# Mutations in a nanobody against a response regulator

The target is a response regulator: MSEDAQDVVLIVEDDESIMFVLGEYLAGLGYRVLKAIDGEQAFEILATKPHLDLMVTDYRLPGGISGVQIAEPAIKLRPELKVIFISGYPQEILDCHSPITRNAPILAKPFDLDTLQEHIQRLLA

The starting nanobody, numbered sequentially like the target: QLQLVESGGGLVQAGGSMRLSCAASRNIDDYLMGWHRQAPGKQRELVAKIFLSATEYADSVKGRFTISRDNTKNTVYLQMNSLKVEDTAVYYCAAENLFWPESYWGQGTQVTVSS

Folding the sequences together gives this model.
């Protein structure tokens, strides 16, 4: 657990500008932010077994990797881990029959950053 | 509609300093704000960007230019120090919300650096 219950968020996002904005936004809200630009980096971070409260991941990632493919093994090792998916095509997540997608918020682009904050607060409350 | 108006450009000698201002018509807190420049016959390039307190710069201007903002005035600044002739360009202010399909641009302000 980081200092005095600071929540830790892993962002999985391949777009540099989106990562720049999300990282600064969440850090400004008081979260400790870990960053992965693709599935490989995400798995590398997860393999170090850091404390992690939330994963915010794009659904489509480079190399044909989906955010669900990252979140599924992460949750098996961390059953309390929360996940938020971001997608420009939310129907593709709804068509996925993984148990994870039934319980995780799906943020369709476009969305307000305030909406993201509300989902995070609800999940980590 | 977000309107952006640049000011502060003009003629300056090499080695000099200049500050550009970009006044926004409304709140810019949710926007990725940036300065871009376009020299004659060249493609427009990013010079600096700012979101909240985070900043990034093109390699060619690092250590010489500083982007900042004043949210009470809805204004973004570009402080340009140690100016070089190759900094001569039209400088544009831009605002984009990366989670929406729209971006906004100012009309540009000319910066001319003489040797």
């Amino acid at each position: 657990m980081s200092e005095d219950a600071q929540d830790v968020v892993l962002i999985v996002e391949d777009d540099e500008s989106i990562m720049f904005v999300l990282g600064e936004y969440l850090a400004g809200l008081g979260y400790r932010v870990l960053k992965a630009i693709d599935g490989e980096q995400a798995f590398e971070i997860l393999a170090t077994k850091p404390h992690l409260d939330l994963m915010v991941t794009d659904y489509r990632l480079p190399g044909g990797i989906s955010g669900v493919q990252i979140a599924e093994p992460a949750i098996k090792l961390r059953p309390e881990l929360k996940v938020i998916f971001i997608s420009g095509y939310p129907q593709e997540i709804l068509d996925c029959h993984s148990p994870i997608t039934r319980n995780a918020p799906i943020l369709a682009k476009p969305f307000d950053l305030d909406t993201l904050q509300e989902h995070i607060q609800r999940l980590l409350a | 509609q977000l309107q952006l108006v640049e000011s502060g450009g003009g003629l300056v000698q090499a080695g000099g300093s200049m500050r550009l201002s970009c006044a926004a018509s409304r709140n810019i807190d949710d926007y990725l704000m940036g300065w871009h420049r376009q020299a004659p016959g060249k493609q427009r390039e990013l010079v600096a960007k700012i979101f909240l307190s985070a900043t990034e710069y093109a390699d060619s201007v690092k250590g010489r230019f500083t982007i900042s903002r004043d949210n009470t005035k809805n204004t973004v600044y570009l402080q340009m120090n140690s100016l070089k002739v190759e900094d001569t360009a039209v400088y544009y202010c831009a605002a984009e919300n990366l989670f929406w399909p729209e971006s906004y641009w100012g009309q540009g302000t000319q910066v001319t650096v003489s040797s």

All structures and effects described here are predicted by computation, and none has been checked in an experiment.

## Step 1: W100A

What happens when the binder's Trp100, in CDR3, shrinks to alanine?

Predicted affinity rises sharply, and this variant becomes the parent, the design on which further mutations are made. Trp100 rests against target Pro110, whereas Ala100 only grazes it. The bulky indole may cost more in loop fit than its contact repays.

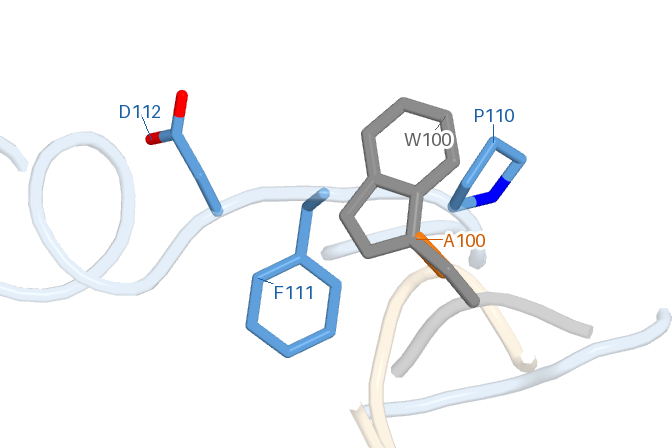
W100A near target Pro110, Phe111 and Asp112, with the old side chain gray, the new one orange and target residues blue. Here and below, any dashes link polar atoms that lie close in one sampled model; only those that persist from model to model count as bonds in the text.

## Step 2: S53E

How does glutamate fare in place of Ser53 in CDR2?

It is predicted to be neutral, so the parent stays. Serine hydrogen-bonds to target Glu24, while Glu53 hardly reaches that residue, suggesting that this bond contributes little.

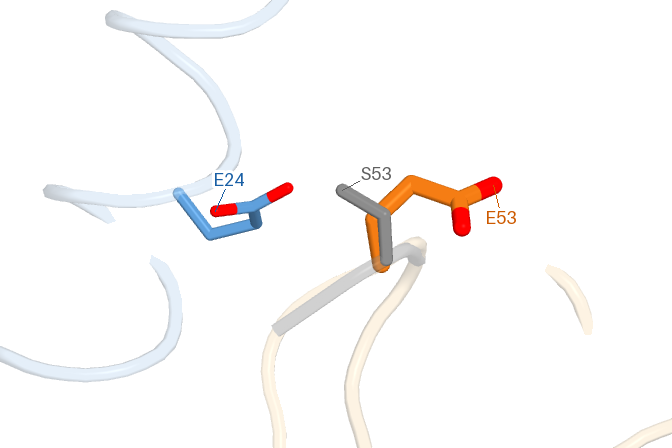
S53E beside target Glu24.

## Step 3: F99L

Can leucine stand in for Phe99 in CDR3?

The calculation strongly disfavors it. Phe99 nestles among target Ile18, Val21, Leu22, Phe111 and Leu113, and its backbone hydrogen-bonds to that of Phe111. The variant has no reliable modelled placement. Leucine is also hydrophobic, but probably fills this patch less well than a ring.

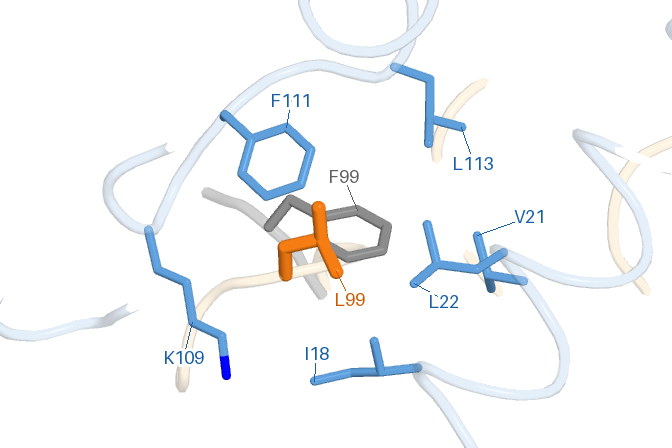
F99L among target Ile18, Val21, Leu22, Phe111 and Leu113.

## Step 4: L52R and A54Y

What follows when CDR2 takes arginine at 52 and tyrosine at 54?

The pair is predicted to impair binding severely. In the parent, Leu52 lies against target Glu24 and Tyr25, and Ala54 against target Phe20 and Glu24. No convincing complex emerges for the variant. Crowding against the target helix is plausible, but neither mutation can be singled out.

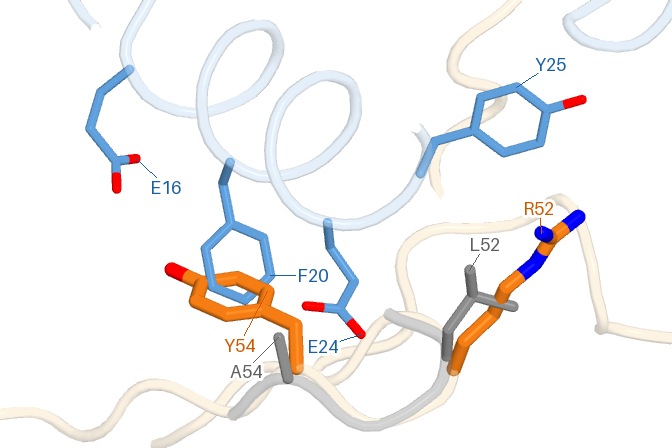
L52R and A54Y overlaid on the parent's pose, near target Phe20, Glu24 and Tyr25.

## Step 5: F51M and L98Y

What if the binder loses a ring at 51 and gains one at 98?

Predicted affinity falls steeply. Phe51 covers target Phe20, Val21, Glu24 and Tyr25, while Leu98 meets target Ser17, Ile18 and Val21. The variant cannot be placed with confidence, and either change in shape could spoil the fit along this helix.

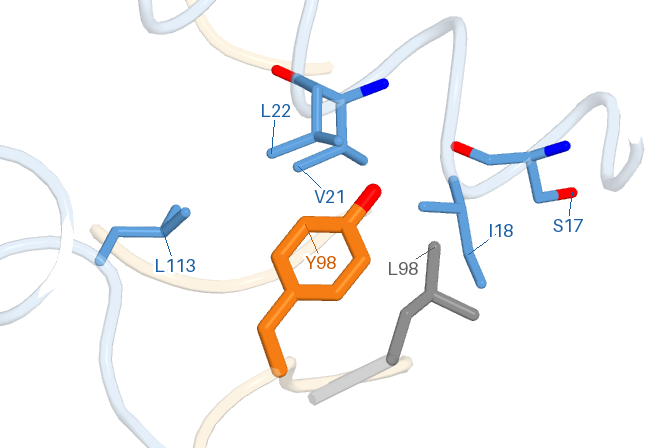
L98Y overlaid on the parent's pose, near target Ser17, Ile18 and Val21.

## Step 6: A54G and E56Y

How does the binder respond to glycine at 54 with tyrosine at 56?

The combination is disfavored by the calculation. Gly54 barely reaches alanine's partners, target Phe20 and Glu24. Replacing Glu56 removes a like charge near target Glu16, which Tyr56 only brushes, but also gives up packing on Phe20. The binder further loses Lys49's salt bridge to Glu16 and Ser53's hydrogen bond to Glu24. These losses may outweigh any relief from repulsion.

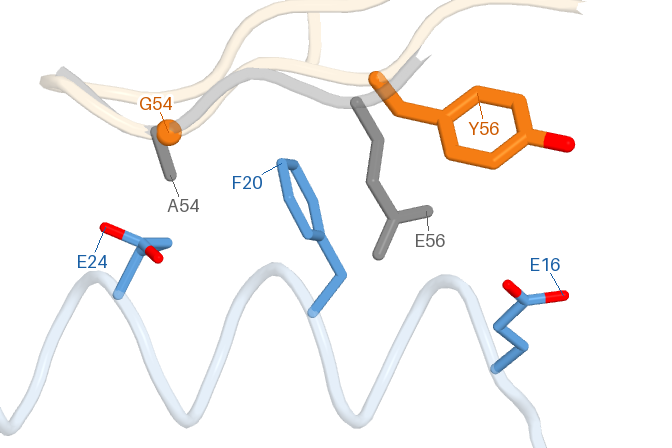
A54G and E56Y with target Glu16, Phe20 and Glu24.

## Step 7: A54L

What does leucine do at binder position 54?

It is predicted to be highly deleterious. Ala54 sits against target Phe20 and Glu24, and with leucine no dependable binding arrangement is found. The space appears too tight for a large side chain, which could also account for step 4.

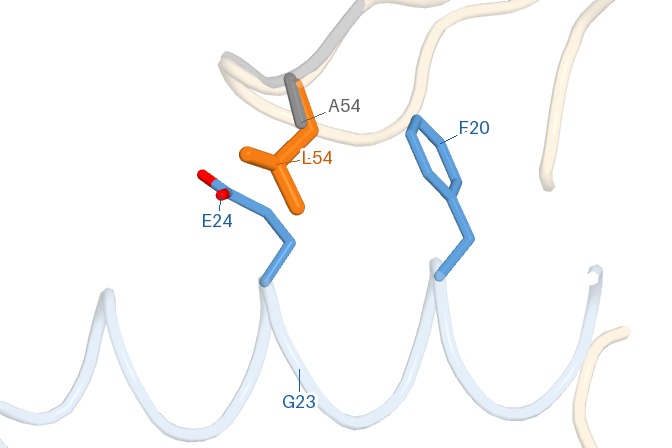
A54L overlaid on the parent's pose, near target Phe20, Gly23 and Glu24.

## Step 8: D29R and S53N

What comes of reversing the charge at 29 in CDR1 while placing asparagine at 53?

Together the mutations are predicted to improve binding, and both enter the parent. Asp29 has no lasting target contact, whereas Arg29 forms a salt bridge with target Asp114. Asn53 replaces serine's hydrogen bond to target Glu24 with one involving the backbone. The new charge pair is a plausible cause, though neither mutation is tested alone.

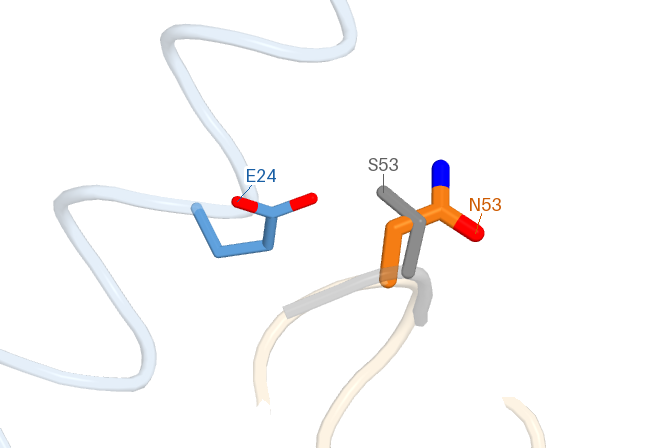
S53N beside target Glu24.

## Step 9: K49H

Can histidine take over from Lys49 in CDR2?

Predicted affinity falls. His49 still leans on target Phe20 but lacks lysine's salt bridge to target Glu16, and binder Asn53 loses its bond to target Glu24. Shorter and mostly uncharged, histidine is probably a poorer partner for the acid.

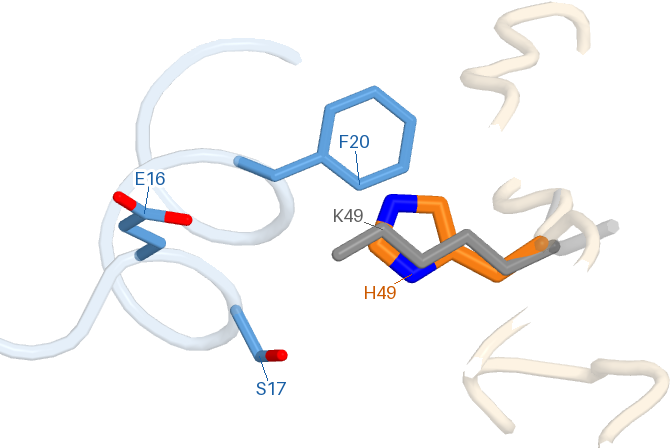
K49H with target Glu16, Ser17 and Phe20.

## Step 10: L52Y

How does tyrosine compare with the binder's Leu52?

It is heavily disfavored by the calculation. Both side chains touch target Glu24 and Tyr25, so the contacts do not explain the difference.

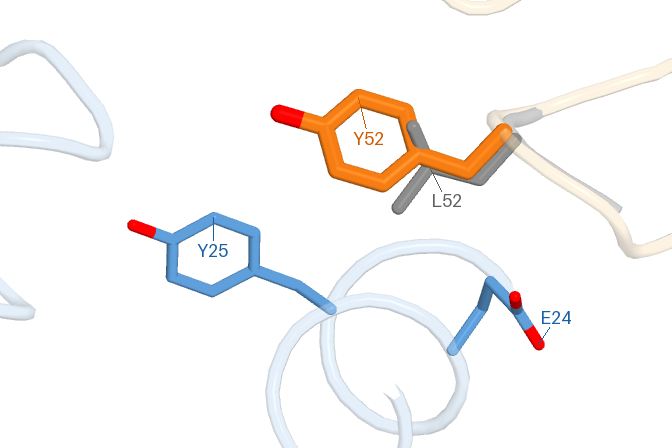
L52Y against target Glu24 and Tyr25.

## Step 11: L32F

What is the effect of enlarging Leu32 in CDR1 to phenylalanine?

A large drop in predicted affinity follows. Leu32 fits against target Phe20 and Val21, while the variant's position on the target is uncertain. A rigid ring may be too bulky for this spot.

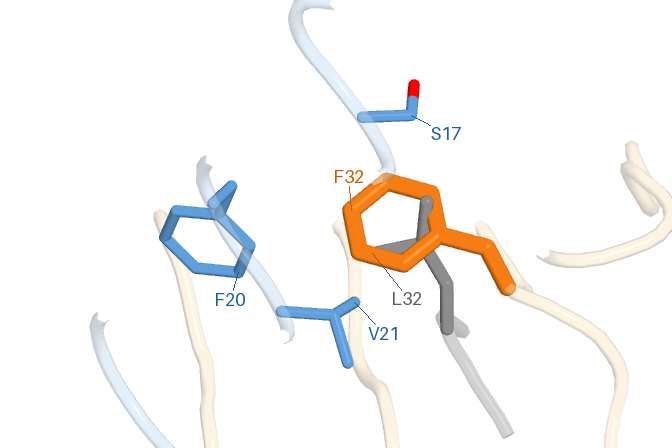
L32F near target Ser17, Phe20 and Val21.

## Step 12: K49S and F99D

What happens with serine at binder position 49 and aspartate at 99?

The pair is predicted to be strongly deleterious, and no trustworthy complex is obtained. Serine lacks the charge and reach that Lys49 offers target Glu16 and Phe20. Aspartate would bring a charge into the hydrophobic patch that holds Phe99. Both could contribute.

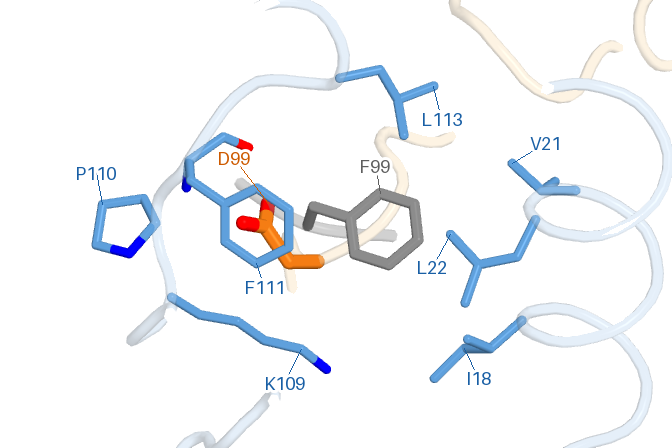
F99D overlaid on the parent's pose, among target Ile18, Leu22, Phe111 and Leu113.

## Step 13: K49Y and L98F

Do aromatic rings suit binder positions 49 and 98?

This combination is predicted to impair binding greatly. The parent pairs Lys49 with target Glu16 and Phe20, and Leu98 with target Ser17, Ile18 and Val21, but the variant has no well-defined placement. Lost charge, added bulk or both may be responsible.

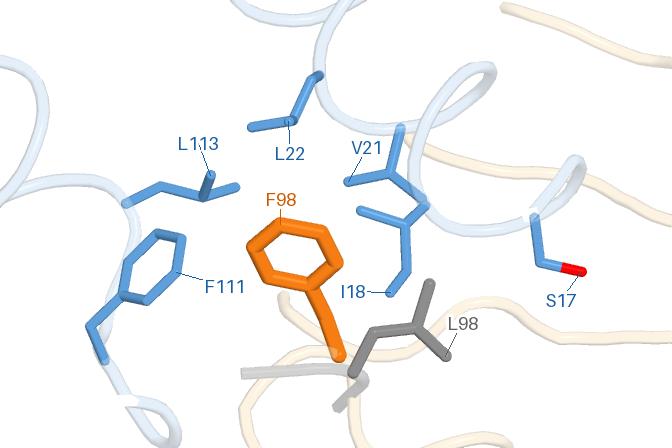
L98F near target Ser17, Ile18 and Val21.

## Step 14: L98I

Does it matter if the binder's Leu98 becomes its isomer, isoleucine?

The calculation disfavors the swap. Ile98 keeps target Ser17, Ile18 and Val21 as neighbors, yet binder Phe51 loses target Tyr25 and binder Phe99 loses Val21. Branching closer to the backbone may nudge the surrounding packing.

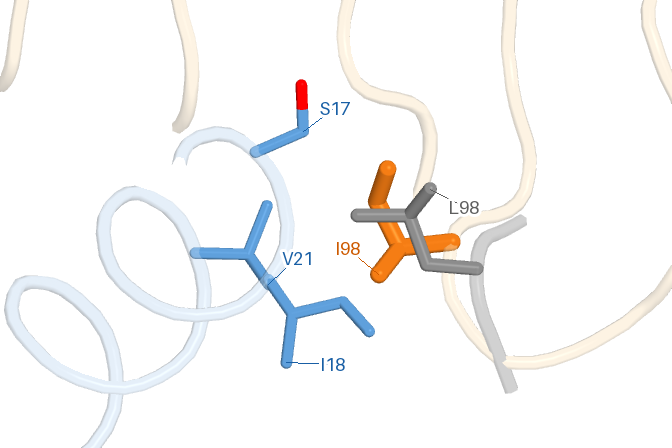
L98I against target Ser17, Ile18 and Val21.

## Step 15: F99L

How does leucine at 99 fare now that the parent carries Arg29 and Asn53?

Predicted affinity again falls sharply. Phe99 has the same hydrophobic partners and backbone bond to target Phe111 as in step 3, and the variant again lacks a credible pose. The intervening mutations do not appear to compensate for the ring.

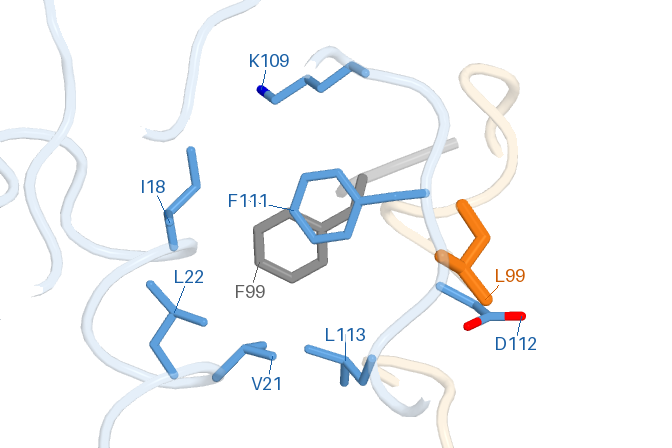
F99L overlaid on the parent's pose, among target Ile18, Val21, Leu22, Phe111 and Leu113.

## Step 16: P101L

What does replacing Pro101 in CDR3 with leucine do?

It is predicted to be beneficial and joins the parent. Proline makes no consistent target contact, whereas Leu101 lies against Lys109 and Pro110 in a target loop. Binder Ala100 gains a backbone-to-backbone hydrogen bond with target Phe111, although Phe99 loses touch with target Val21. Leucine may both add nonpolar contact and free the backbone from proline's constraint.

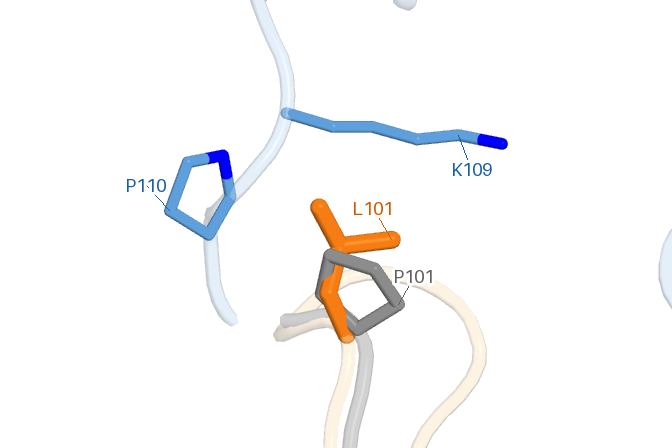
P101L beside target Lys109 and Pro110.

## Step 17: A54G

What if the binder's Ala54 becomes glycine on its own?

Predicted affinity is essentially unchanged, and the parent keeps alanine. Packing on target Phe20 and Glu24 gives way to a backbone hydrogen bond with Glu24. Binder Leu52 and Asn53 lose their Glu24 contacts, while Phe99 picks up target Lys109, so gains and losses may cancel. This hints that E56Y is the costlier mutation in step 6, though the parents differ.

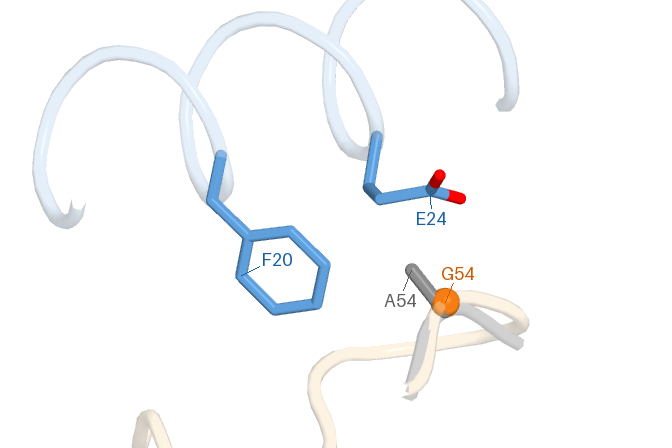
A54G with target Phe20 and Glu24.

## Step 18: L32I and L98I

How do isoleucines at binder positions 32 and 98 perform together?

They are predicted to impair binding and are not kept. Ile32 retains target Phe20 and Val21, and Ile98 retains target Ser17, Ile18 and Val21. Binder Phe99 even adds target Val21, Ile86 and Lys109, so the contacts leave the result unexplained. L98I is disfavored alone in step 14, and the role of L32I remains open.

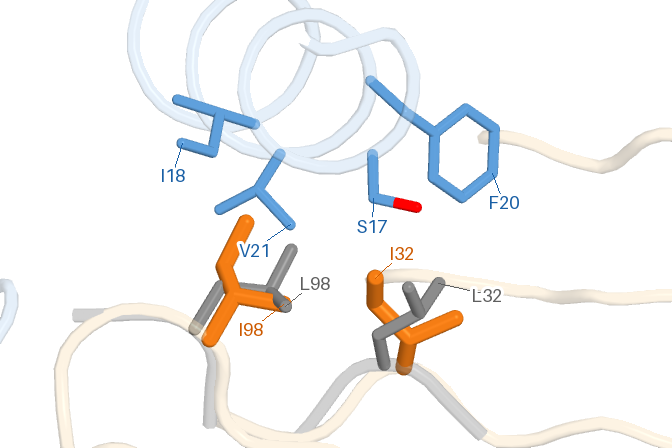
L32I and L98I with target Ser17, Ile18, Phe20 and Val21.

## What the target wants from a binder

The best design carries D29R, S53N, W100A and P101L, and its predicted affinity is far above that of the start: QLQLVESGGGLVQAGGSMRLSCAASRNIRDYLMGWHRQAPGKQRELVAKIFLNATEYADSVKGRFTISRDNTKNTVYLQMNSLKVEDTAVYYCAAENLFALESYWGQGTQVTVSS

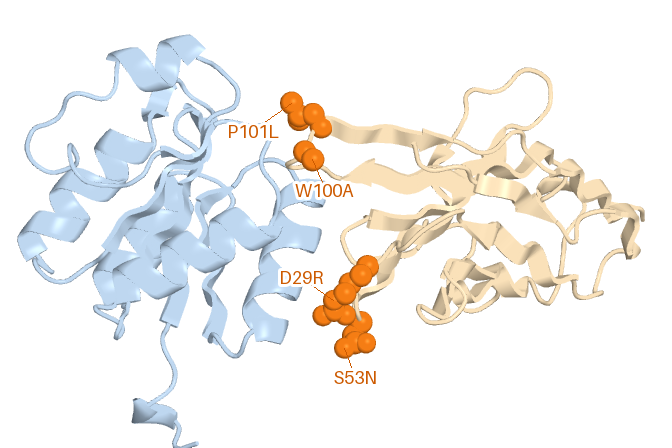
The final complex, with the target pale blue, the binder pale orange and side chains that differ from the start as orange spheres.

The predictions favor a closely fitted hydrophobic surface over the target helix bearing Ile18, Phe20 and Val21. On the binder, that means phenylalanine at 99 and leucine at 32, 52 and 98. Phe51 also spans the helix, though its importance is never tested alone. Position 54 does best small, as alanine or glycine, while 53 accepts several polar side chains. Along the target loop from Lys109 to Phe111, the calculation prefers a small residue at 100 followed by leucine, with backbone hydrogen bonds from 99 and 100 to Phe111.

Lysine is favored at binder position 49, as is Arg29 together with Asn53. Their salt bridges to target Glu16 and Asp114 appear in earlier models but not among the final contacts, so these are less certain anchors.

The predictions argue against bulky side chains at binder positions 54 and 100, aromatic rings at 32 and 52, isoleucine at 98, and removal of the ring at 99.